User: My starting design is an antibody Fv against a Fido domain-containing protein. How does it sit on the target?

Target: MKNEIQYISFDEVLIVYQKTIEKSGGGFSGIRDKGGIESALNFIQNDLYYPDFIAKLSYLVFRFCSGHFFNDGNKRIALTLGVYFLHKNGHYWASVQFMQRMEAIVYHIAASHIGNDLLHRIIHCIVDCQDFEESLQIKIAHAMAKGELYDETE

Starting design: VH: QVQLQQSGPRLVRPSQTLSLTCAISGDSITKLFTTWSWIRQSPSRGLEWLGRTFYYYEWRNKYAVSVESRITVNPDTSRNQFTLQLNSVTPEDTALYYCARAPGDFGGGALFDYWGQGTLVTVSS VL: QSALTQPASVSGSPGQSITISCTGTSSDIGGGYYVHWYQQHPDKAPKVLLYENSKRASGVSSRFSGSKSGNTASLTISGLQAEDQADYHCQSFSSSEQLVFGGGTKLTVL

A model of the two together, with the target as the first chain:
Amino acid sequence: MKNEIQYISFDEVLIVYQKTIEKSGGGFSGIRDKGGIESALNFIQNDLYYPDFIAKLSYLVFRFCSGHFFNDGNKRIALTLGVYFLHKNGHYWASVQFMQRMEAIVYHIAASHIGNDLLHRIIHCIVDCQDFEESLQIKIAHAMAKGELYDETE
Amino acid sequence: QVQLQQSGPRLVRPSQTLSLTCAISGDSITKLFTTWSWIRQSPSRGLEWLGRTFYYYEWRNKYAVSVESRITVNPDTSRNQFTLQLNSVTPEDTALYYCARAPGDFGGGALFDYWGQGTLVTVSS
Amino acid sequence: QSALTQPASVSGSPGQSITISCTGTSSDIGGGYYVHWYQQHPDKAPKVLLYENSKRASGVSSRFSGSKSGNTASLTISGLQAEDQADYHCQSFSSSEQLVFGGGTKLTVL
Repeated sequence: MKNEIQYISFDEVLIVYQKTIEKSGGGFSGIRDKGGIESALNFIQNDLYYPDFIAKLSYLVFRFCSGHFFNDGNKRIALTLGVYFLHKNGHYWASVQFMQRMEAIVYHIAASHIGNDLLHRIIHCIVDCQDFEESLQIKIAHAMAKGELYDETE
Repeated sequence: QVQLQQSGPRLVRPSQTLSLTCAISGDSITKLFTTWSWIRQSPSRGLEWLGRTFYYYEWRNKYAVSVESRITVNPDTSRNQFTLQLNSVTPEDTALYYCARAPGDFGGGALFDYWGQGTLVTVSS
Repeated sequence: QSALTQPASVSGSPGQSITISCTGTSSDIGGGYYVHWYQQHPDKAPKVLLYENSKRASGVSSRFSGSKSGNTASLTISGLQAEDQADYHCQSFSSSEQLVFGGGTKLTVL
């Protein structure tokens, strides 16, 4: 029996976008880079660059946090799509923990305090339902402290 | 700050193995999602991607179809470098050889943002 | 040997606009894969000019622009200057899991 990954479609992204911007009610009004969204959703399926589910989930979250695909709500959309991707692929417990554990982290991804490598390590632990090891906790704390040391408006 | 420094012989006889080394500074060869490629350039063929390696809990290689029977790309984590090995060379393998980095966060994993200085390799008897 | 087709050479006078085409197939450019562009001056390694179809690399003048439609990508250089004289290479992916370059275009500034 073959376990195939269930990917997120563009239409599903649009639904998540619409629900995330609850007061807008609009379809495409806040989408800044439709081509970027389509490219990300296609490229995530390429096993040569994203060999497994964790690599694909990490890419999804990173691109939607940092890709500037929407005028507003990028961090919330990335978080919601990550939860949805986990749930769609049968990772029900991890999907619950993902929301709780990633809420602050997506802010720091968008601010470029957390890069692709650190994000992947974080997501690996969450998907495997493991606590962060001490060395990883220290790296996360240092990355988040950078945000506290800089003025957000500077 | 990322620099790719190439080394290796410039003259190789036909039927021998071409071997080049690319040493990385300012980045780690085991950085996830980052790929390390060899690319060559000749007047008649232009730029030609040969192959790449990257680390994702194990080393994963992909080679151009035109050379896949003769090529190996070998990472060396202890020295933070990777090598090209091209077997059974002919004069048609004469080219300027580059190593290059493709980061995983831009360009779909295939944007070559840093290149080595280039090594002109001549295959001649 | 390249899967992508570029004109071998183009020329223009200072101040003019020129366009370099890069044509592939439905299995690469036409399949939705990114196109990147590199500029290469004599005796230098290529450097990123445009990436992800139309995004400019850091420090690249707004005189350089890119677009993609169907199987064809285009690099446009407006306000041509002497230092733009170089070789230009397009690059994409193919559905056969290969990275492919165009044959290269030599731009001459008259």

Model: All structures and binding outcomes here are computed predictions, not experimental measurements. H: and L: mark the binder's heavy and light chains, target residues have no prefix, and numbering is sequential along each chain.

H:Leu32 and H:Phe33 in CDR-H1 gather around His120 together with H:Tyr56 and H:Tyr57 in CDR-H2. From CDR-H3, H:Asp105 rests against Phe62. The light chain sets L:Tyr34 against Ser39, and L:Phe93 against Phe43 and Tyr49.

User: What does H:Y56N do?

Model: It is predicted to diminish binding, so the start remains the running best. The tyrosine lies against Pro51, Asp52, Ala55 and His120, hydrogen bonding to Asp52 and His120. Asparagine is probably too small to span that patch, though this candidate has no reliable pose.

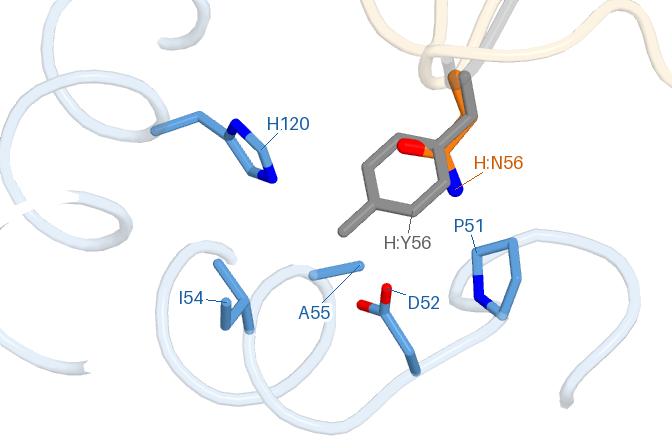
H:Y56N overlaid on the earlier pose, with the old side chain gray, the new one orange, and target residues including Pro51, Asp52 and His120 blue. In every panel, a dashed line is a polar contact in that particular model; the description keeps to bonds found in a majority of the models.

User: And L:F93M?

Model: This candidate ranks worse and cannot be placed with confidence. Flexible methionine may be a poor replacement for the CDR-L3 ring that meets Phe43 and Tyr49.

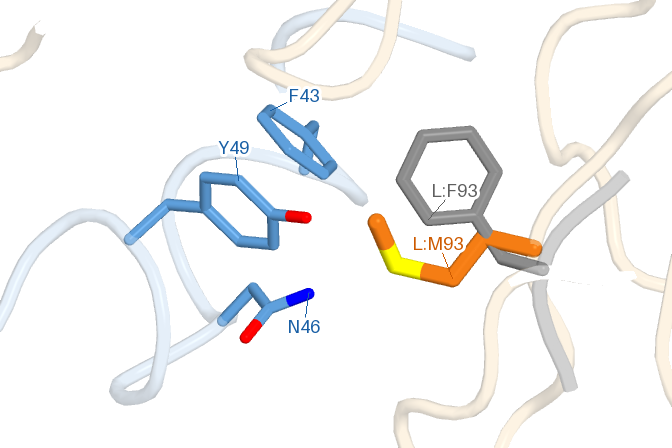
L:F93M beside target Phe43, Asn46 and Tyr49.

User: What about H:F33Y/L:E97S?

Model: The pair is predicted to boost binding and becomes the running best. H:Tyr33 keeps the ring's contacts with Tyr50, Ala55, Asn116 and His120 and adds a hydrogen bond to His120, while H:Tyr56 loses its own bond to that histidine. In CDR-L3, L:Ser97 touches Leu48 as the glutamate does, and elsewhere H:Thr35 gains contact with Tyr49. The new tyrosine hydroxyl may help, but the two substitutions cannot be separated.

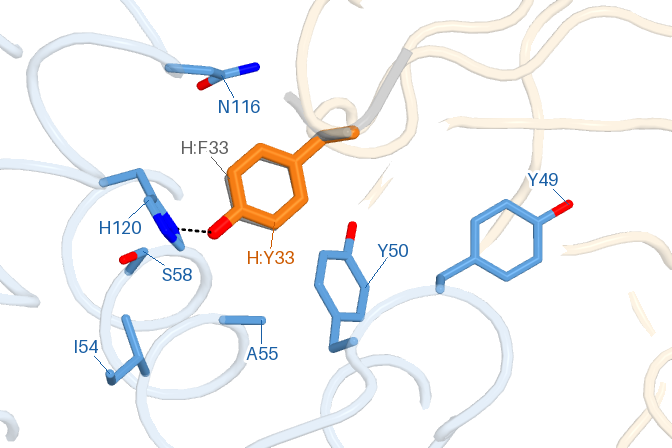
H:F33Y among target Tyr50, Ala55, Asn116 and His120.

User: How does H:A110T fare?

Model: It ranks better and is carried forward. The CDR-H3 alanine only grazes Tyr49, whereas threonine reaches Phe43. The larger, branched side chain plausibly fills space beside that ring, outweighing a lost contact between L:Ser97 and Leu48.

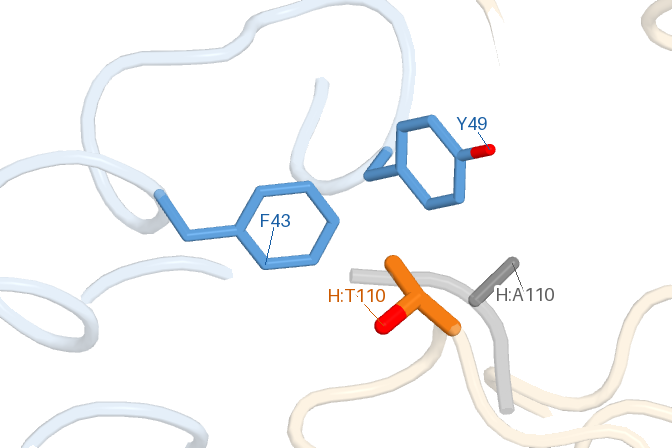
H:A110T near target Phe43 and Tyr49.

User: What happens with H:F112L/L:Y34F/L:F93L/L:S97T?

Model: This set ranks worse than the running best. In CDR-L1, L:Phe34 keeps Ser39 and gains Phe43, but loses the tyrosine's Gly36 contact and hydrogen bond to Arg63. L:Thr97 trades a hydrogen bond to Asn46 for contact with Leu48. L:Leu93 still meets Phe43 and Tyr49, and neither residue at H:112 steadily engages the target. Meanwhile H:Thr110 shifts from Phe43 to Tyr49, and H:Phe54 leaves Leu48. The unreplaced hydrogen bonds may be the cost, but no substitution is isolated.

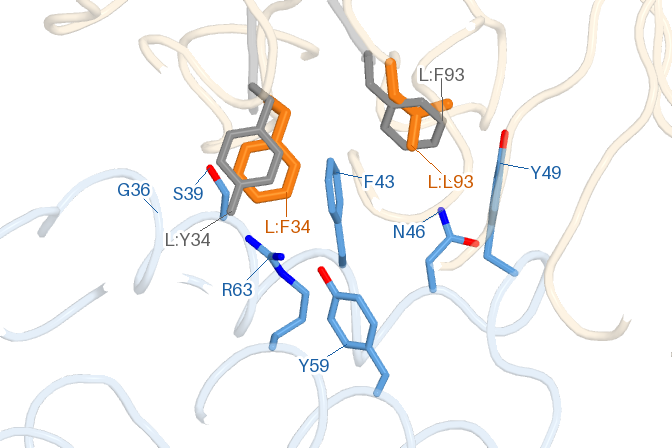
L:Y34F/L:F93L with target Ser39, Phe43, Tyr49 and Arg63.

User: And H:Y56H?

Model: It is predicted to diminish binding sharply, leaving no dependable pose. Histidine is aromatic and polar but shorter than tyrosine, so it may be unable to cover Pro51 and Ala55 while also bonding to Asp52.

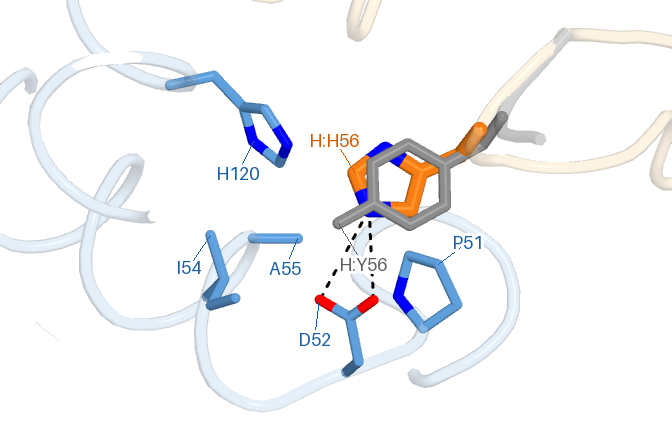
H:Y56H beside target Pro51, Asp52, Ala55 and His120.

User: What about H:L32F/H:G108D/L:Y34L/L:F93L?

Model: This candidate ranks better and becomes the running best. Where glycine only skims the surface, H:Asp108 in CDR-H3 lies against Phe43 and Tyr59, hydrogen bonds to Tyr59 and forms a salt bridge with Arg63. H:Phe32 keeps the His120 contact and backbone hydrogen bond to Asp117, while H:Lys31 takes over packing against Asp117. L:Leu34 retains only Ser39, and L:Leu93 only Phe43.

Elsewhere, H:Asp105 gains a bond to the Asn116 backbone, H:Thr110 moves from Phe43 to Tyr49, H:Phe54 loosens from Leu48, and L:Gly31 loses its backbone bond to Asn42. Pairing a carboxylate with Arg63 plausibly offsets the losses, though the credit belongs to the whole set.

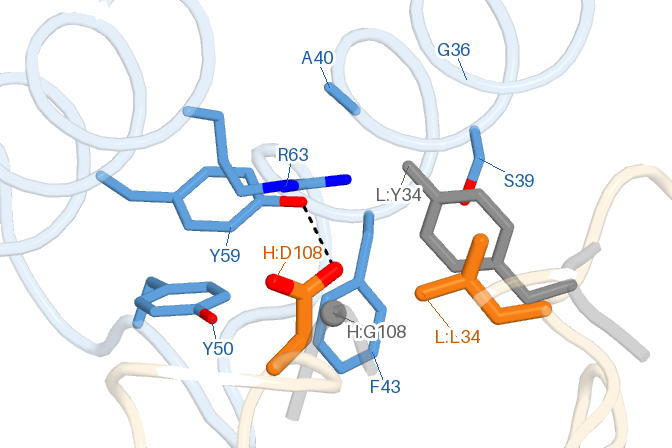
H:G108D/L:Y34L with target Ser39, Phe43, Tyr59 and Arg63.

User: What does H:F54L do?

Model: Predicted binding is essentially unchanged, and the running best stays. This CDR-H2 phenylalanine now only brushes Leu48 and Tyr49, and leucine brushes Leu48, so little seems to be at stake.

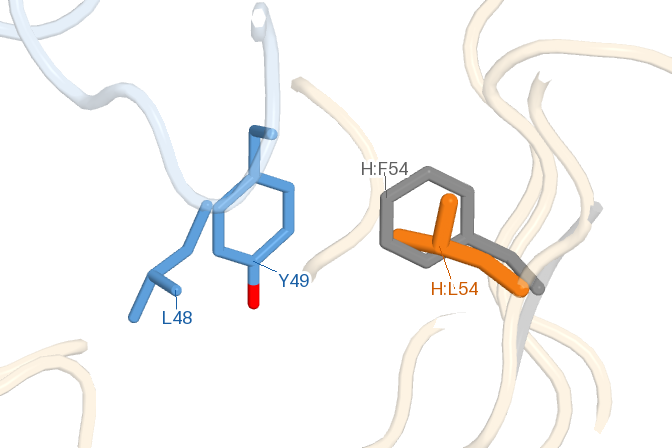
H:F54L near target Leu48 and Tyr49.

User: And H:Y56F?

Model: It ranks far worse, with no trustworthy pose. Only the hydroxyl is removed, which suggests that the hydrogen bond to Asp52 matters greatly. Taken with asparagine and histidine, this points to a need for both the ring and a polar tip at tyrosine's reach.

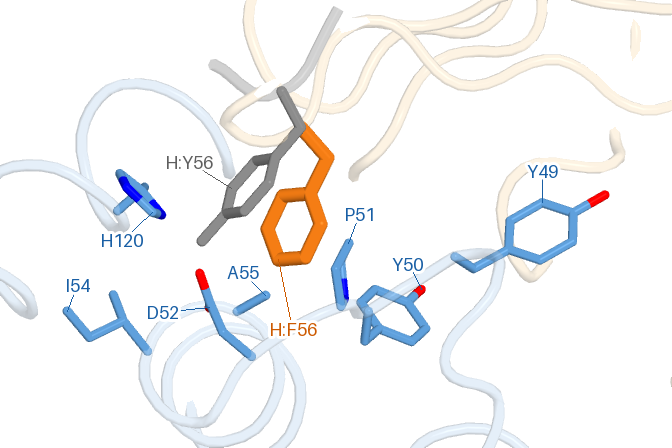
H:Y56F overlaid on the earlier pose, beside target Pro51, Asp52, Ala55 and His120.

User: How does H:Y33N/H:Y57L/H:D105G/L:L99N fare?

Model: It is predicted to diminish binding greatly. It removes two tyrosines that hydrogen bond to His120, along with the aspartate that meets Phe62, Gly115 and Asn116. L:Leu99 in CDR-L3 has only a glancing contact with Tyr49 to lose. The heavy-chain changes look the likelier cause, but the new pose is too uncertain to tell.

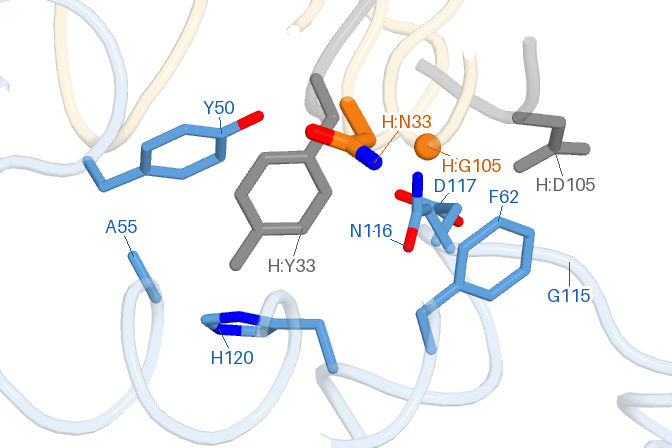
H:Y33N/H:D105G overlaid on the earlier pose, with target Tyr50, Phe62, Asn116 and His120.

User: What about H:F32R/H:Y33S/H:G104I/L:G32T?

Model: This candidate ranks far worse and has no reliable placement. Two rings beside His120 disappear, as do two glycines whose backbones hydrogen bond to the target, H:Gly104 to Asn116 and L:Gly32 to Ser39. Lost packing could be responsible, as could crowding where those loops approach closely.

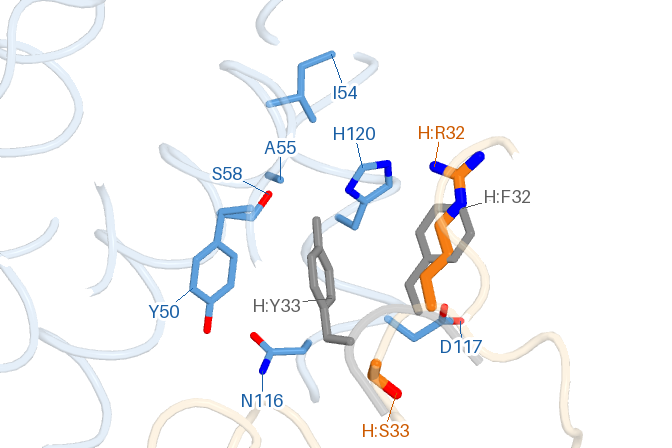
H:F32R/H:Y33S overlaid on the earlier pose, near target Tyr50, Asp117 and His120.

User: And H:Y57N?

Model: This substitution is predicted to diminish binding steeply. Tyrosine leans on His120 and hydrogen bonds to both His120 and His124, whereas asparagine merely grazes Asp52. It appears too short to reach the histidines, and an added contact between H:Phe32 and Asp117 does not compensate.

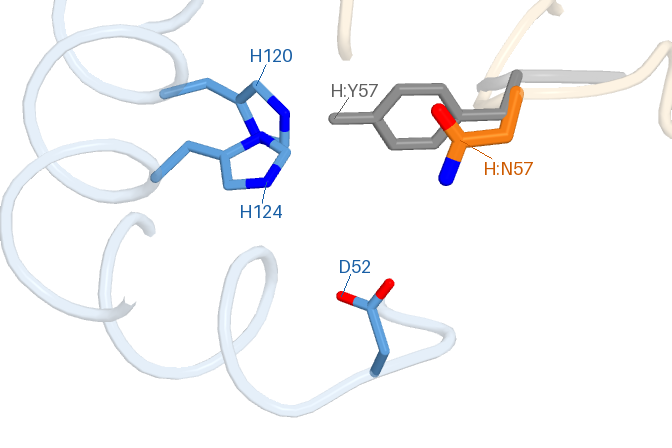
H:Y57N with target Asp52, His120 and His124.

User: What happens with H:F32Q/H:Y33T/L:L93I/L:L99W?

Model: It ranks far worse, and its contacts cannot be read with confidence. Polar side chains again replace the CDR-H1 rings at His120, which may be the main cost. Altered branching beside Phe43 or a bulky tryptophan near Tyr49 could also contribute.

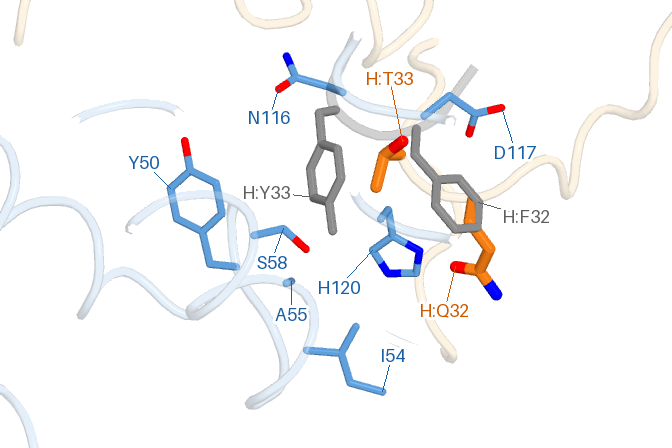
H:F32Q/H:Y33T near target Tyr50, Asn116, Asp117 and His120.

User: How about H:F32L/H:Y33F/L:L34F/L:L99I?

Model: The set ranks worse. H:Leu32 touches Asp117 and His120 but lacks the backbone bond to Asp117, and H:Phe33 keeps its packing without the bond to His120. L:Phe34 adds contact with Arg63, while L:Ile99, like leucine, scarcely reaches Tyr49. With packing largely preserved, the missing hydrogen bonds are a reasonable explanation.

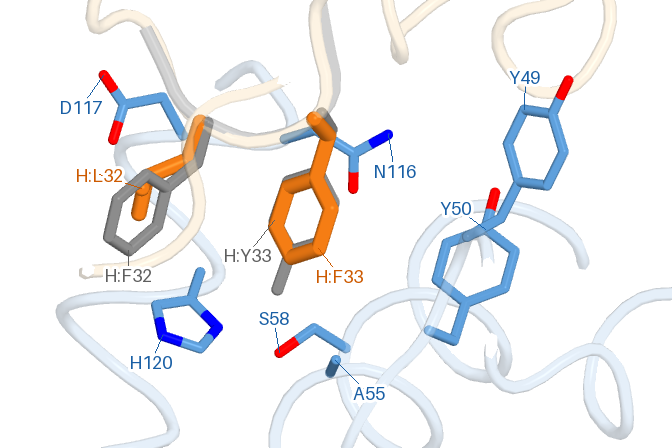
H:F32L/H:Y33F among target Tyr50, Ala55, Asp117 and His120.

User: And H:K31H/L:Y33F/L:L34H/L:E52Q?

Model: Together they are predicted to diminish binding severely, with no dependable pose. In the running best, H:Lys31 meets Asp117, L:Tyr33 hydrogen bonds to Asn42, L:Leu34 touches Ser39, and L:Glu52 in CDR-L2 forms a salt bridge with Arg63. Removing the hydroxyl and the charges probably weakens this polar matching, though no single change can be blamed.

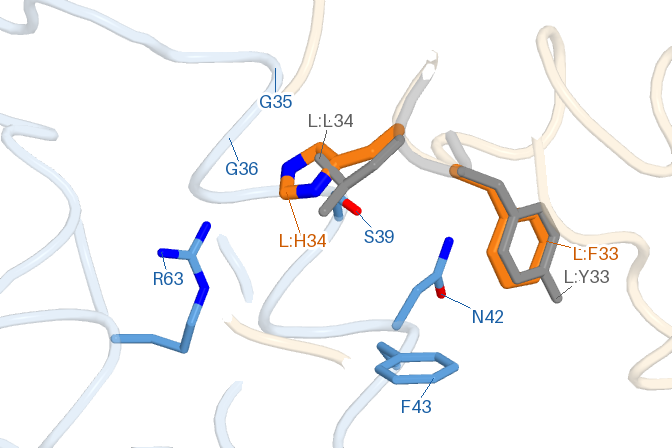
L:Y33F/L:L34H with target Ser39, Asn42, Phe43 and Arg63.

User: What does L:E52D do?

Model: It ranks about level, so the running best keeps glutamate. Aspartate preserves the salt bridge with Arg63, suggesting that either length of acid serves. The H:Gly107 backbone gains a bond to Arg63, while H:Lys31 loses Asp117, H:Asp105 its bond to Asn116, and H:Asp108 its Phe43 contact.

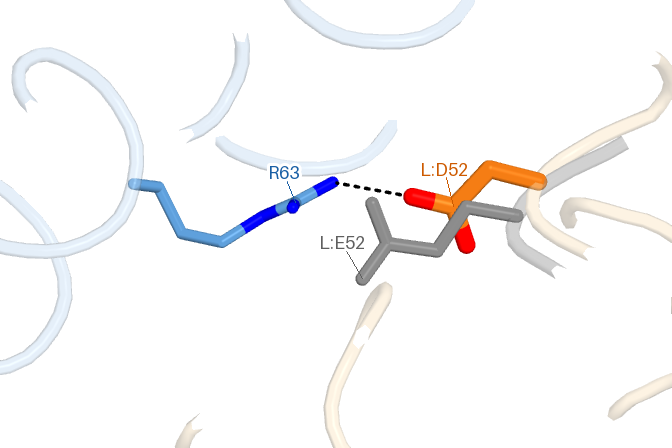
L:E52D beside target Arg63.

User: Which design ranks best overall?

Model: The one carrying H:L32F/H:F33Y/H:G108D/H:A110T/L:Y34L/L:F93L/L:E97S. It ranks far better than the start, and its interface is predicted with confidence.

Its sequence: VH: QVQLQQSGPRLVRPSQTLSLTCAISGDSITKFYTTWSWIRQSPSRGLEWLGRTFYYYEWRNKYAVSVESRITVNPDTSRNQFTLQLNSVTPEDTALYYCARAPGDFGDGTLFDYWGQGTLVTVSS VL: QSALTQPASVSGSPGQSITISCTGTSSDIGGGYLVHWYQQHPDKAPKVLLYENSKRASGVSSRFSGSKSGNTASLTISGLQAEDQADYHCQSLSSSSQLVFGGGTKLTVL

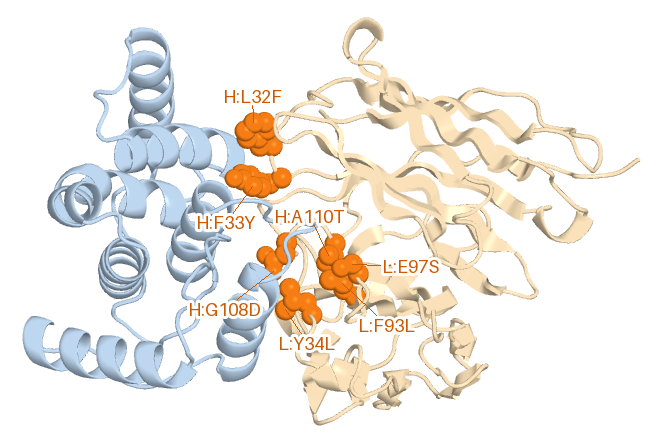
The whole final complex, with the target pale blue, the binder pale orange and side chains that differ from the start as orange spheres.

User: What does this target want from a binder?

Model: The predictions most clearly favor tyrosines at H:56 and H:57, combining ring packing with hydrogen bonds to Asp52, His120 and His124. Grouped substitutions also support H:Phe32 and H:Tyr33 around His120.

Near Arg63, they favor acids: aspartate at H:108, on evidence from a combined change, and glutamate or aspartate at L:52. Beside Phe43 and Tyr49, threonine is preferred over alanine at H:110. Leucine is accommodated at L:34 and L:93 in the best combination, and at the lightly engaged H:54.

The predictions argue against shortening either of those CDR-H2 tyrosines, removing the H:Tyr56 hydroxyl or placing methionine at L:93. Less directly, they discourage small polar residues at H:33, side chains at H:Gly104 and L:Gly32, and giving up hydrogen bonds or salt bridges without a replacement.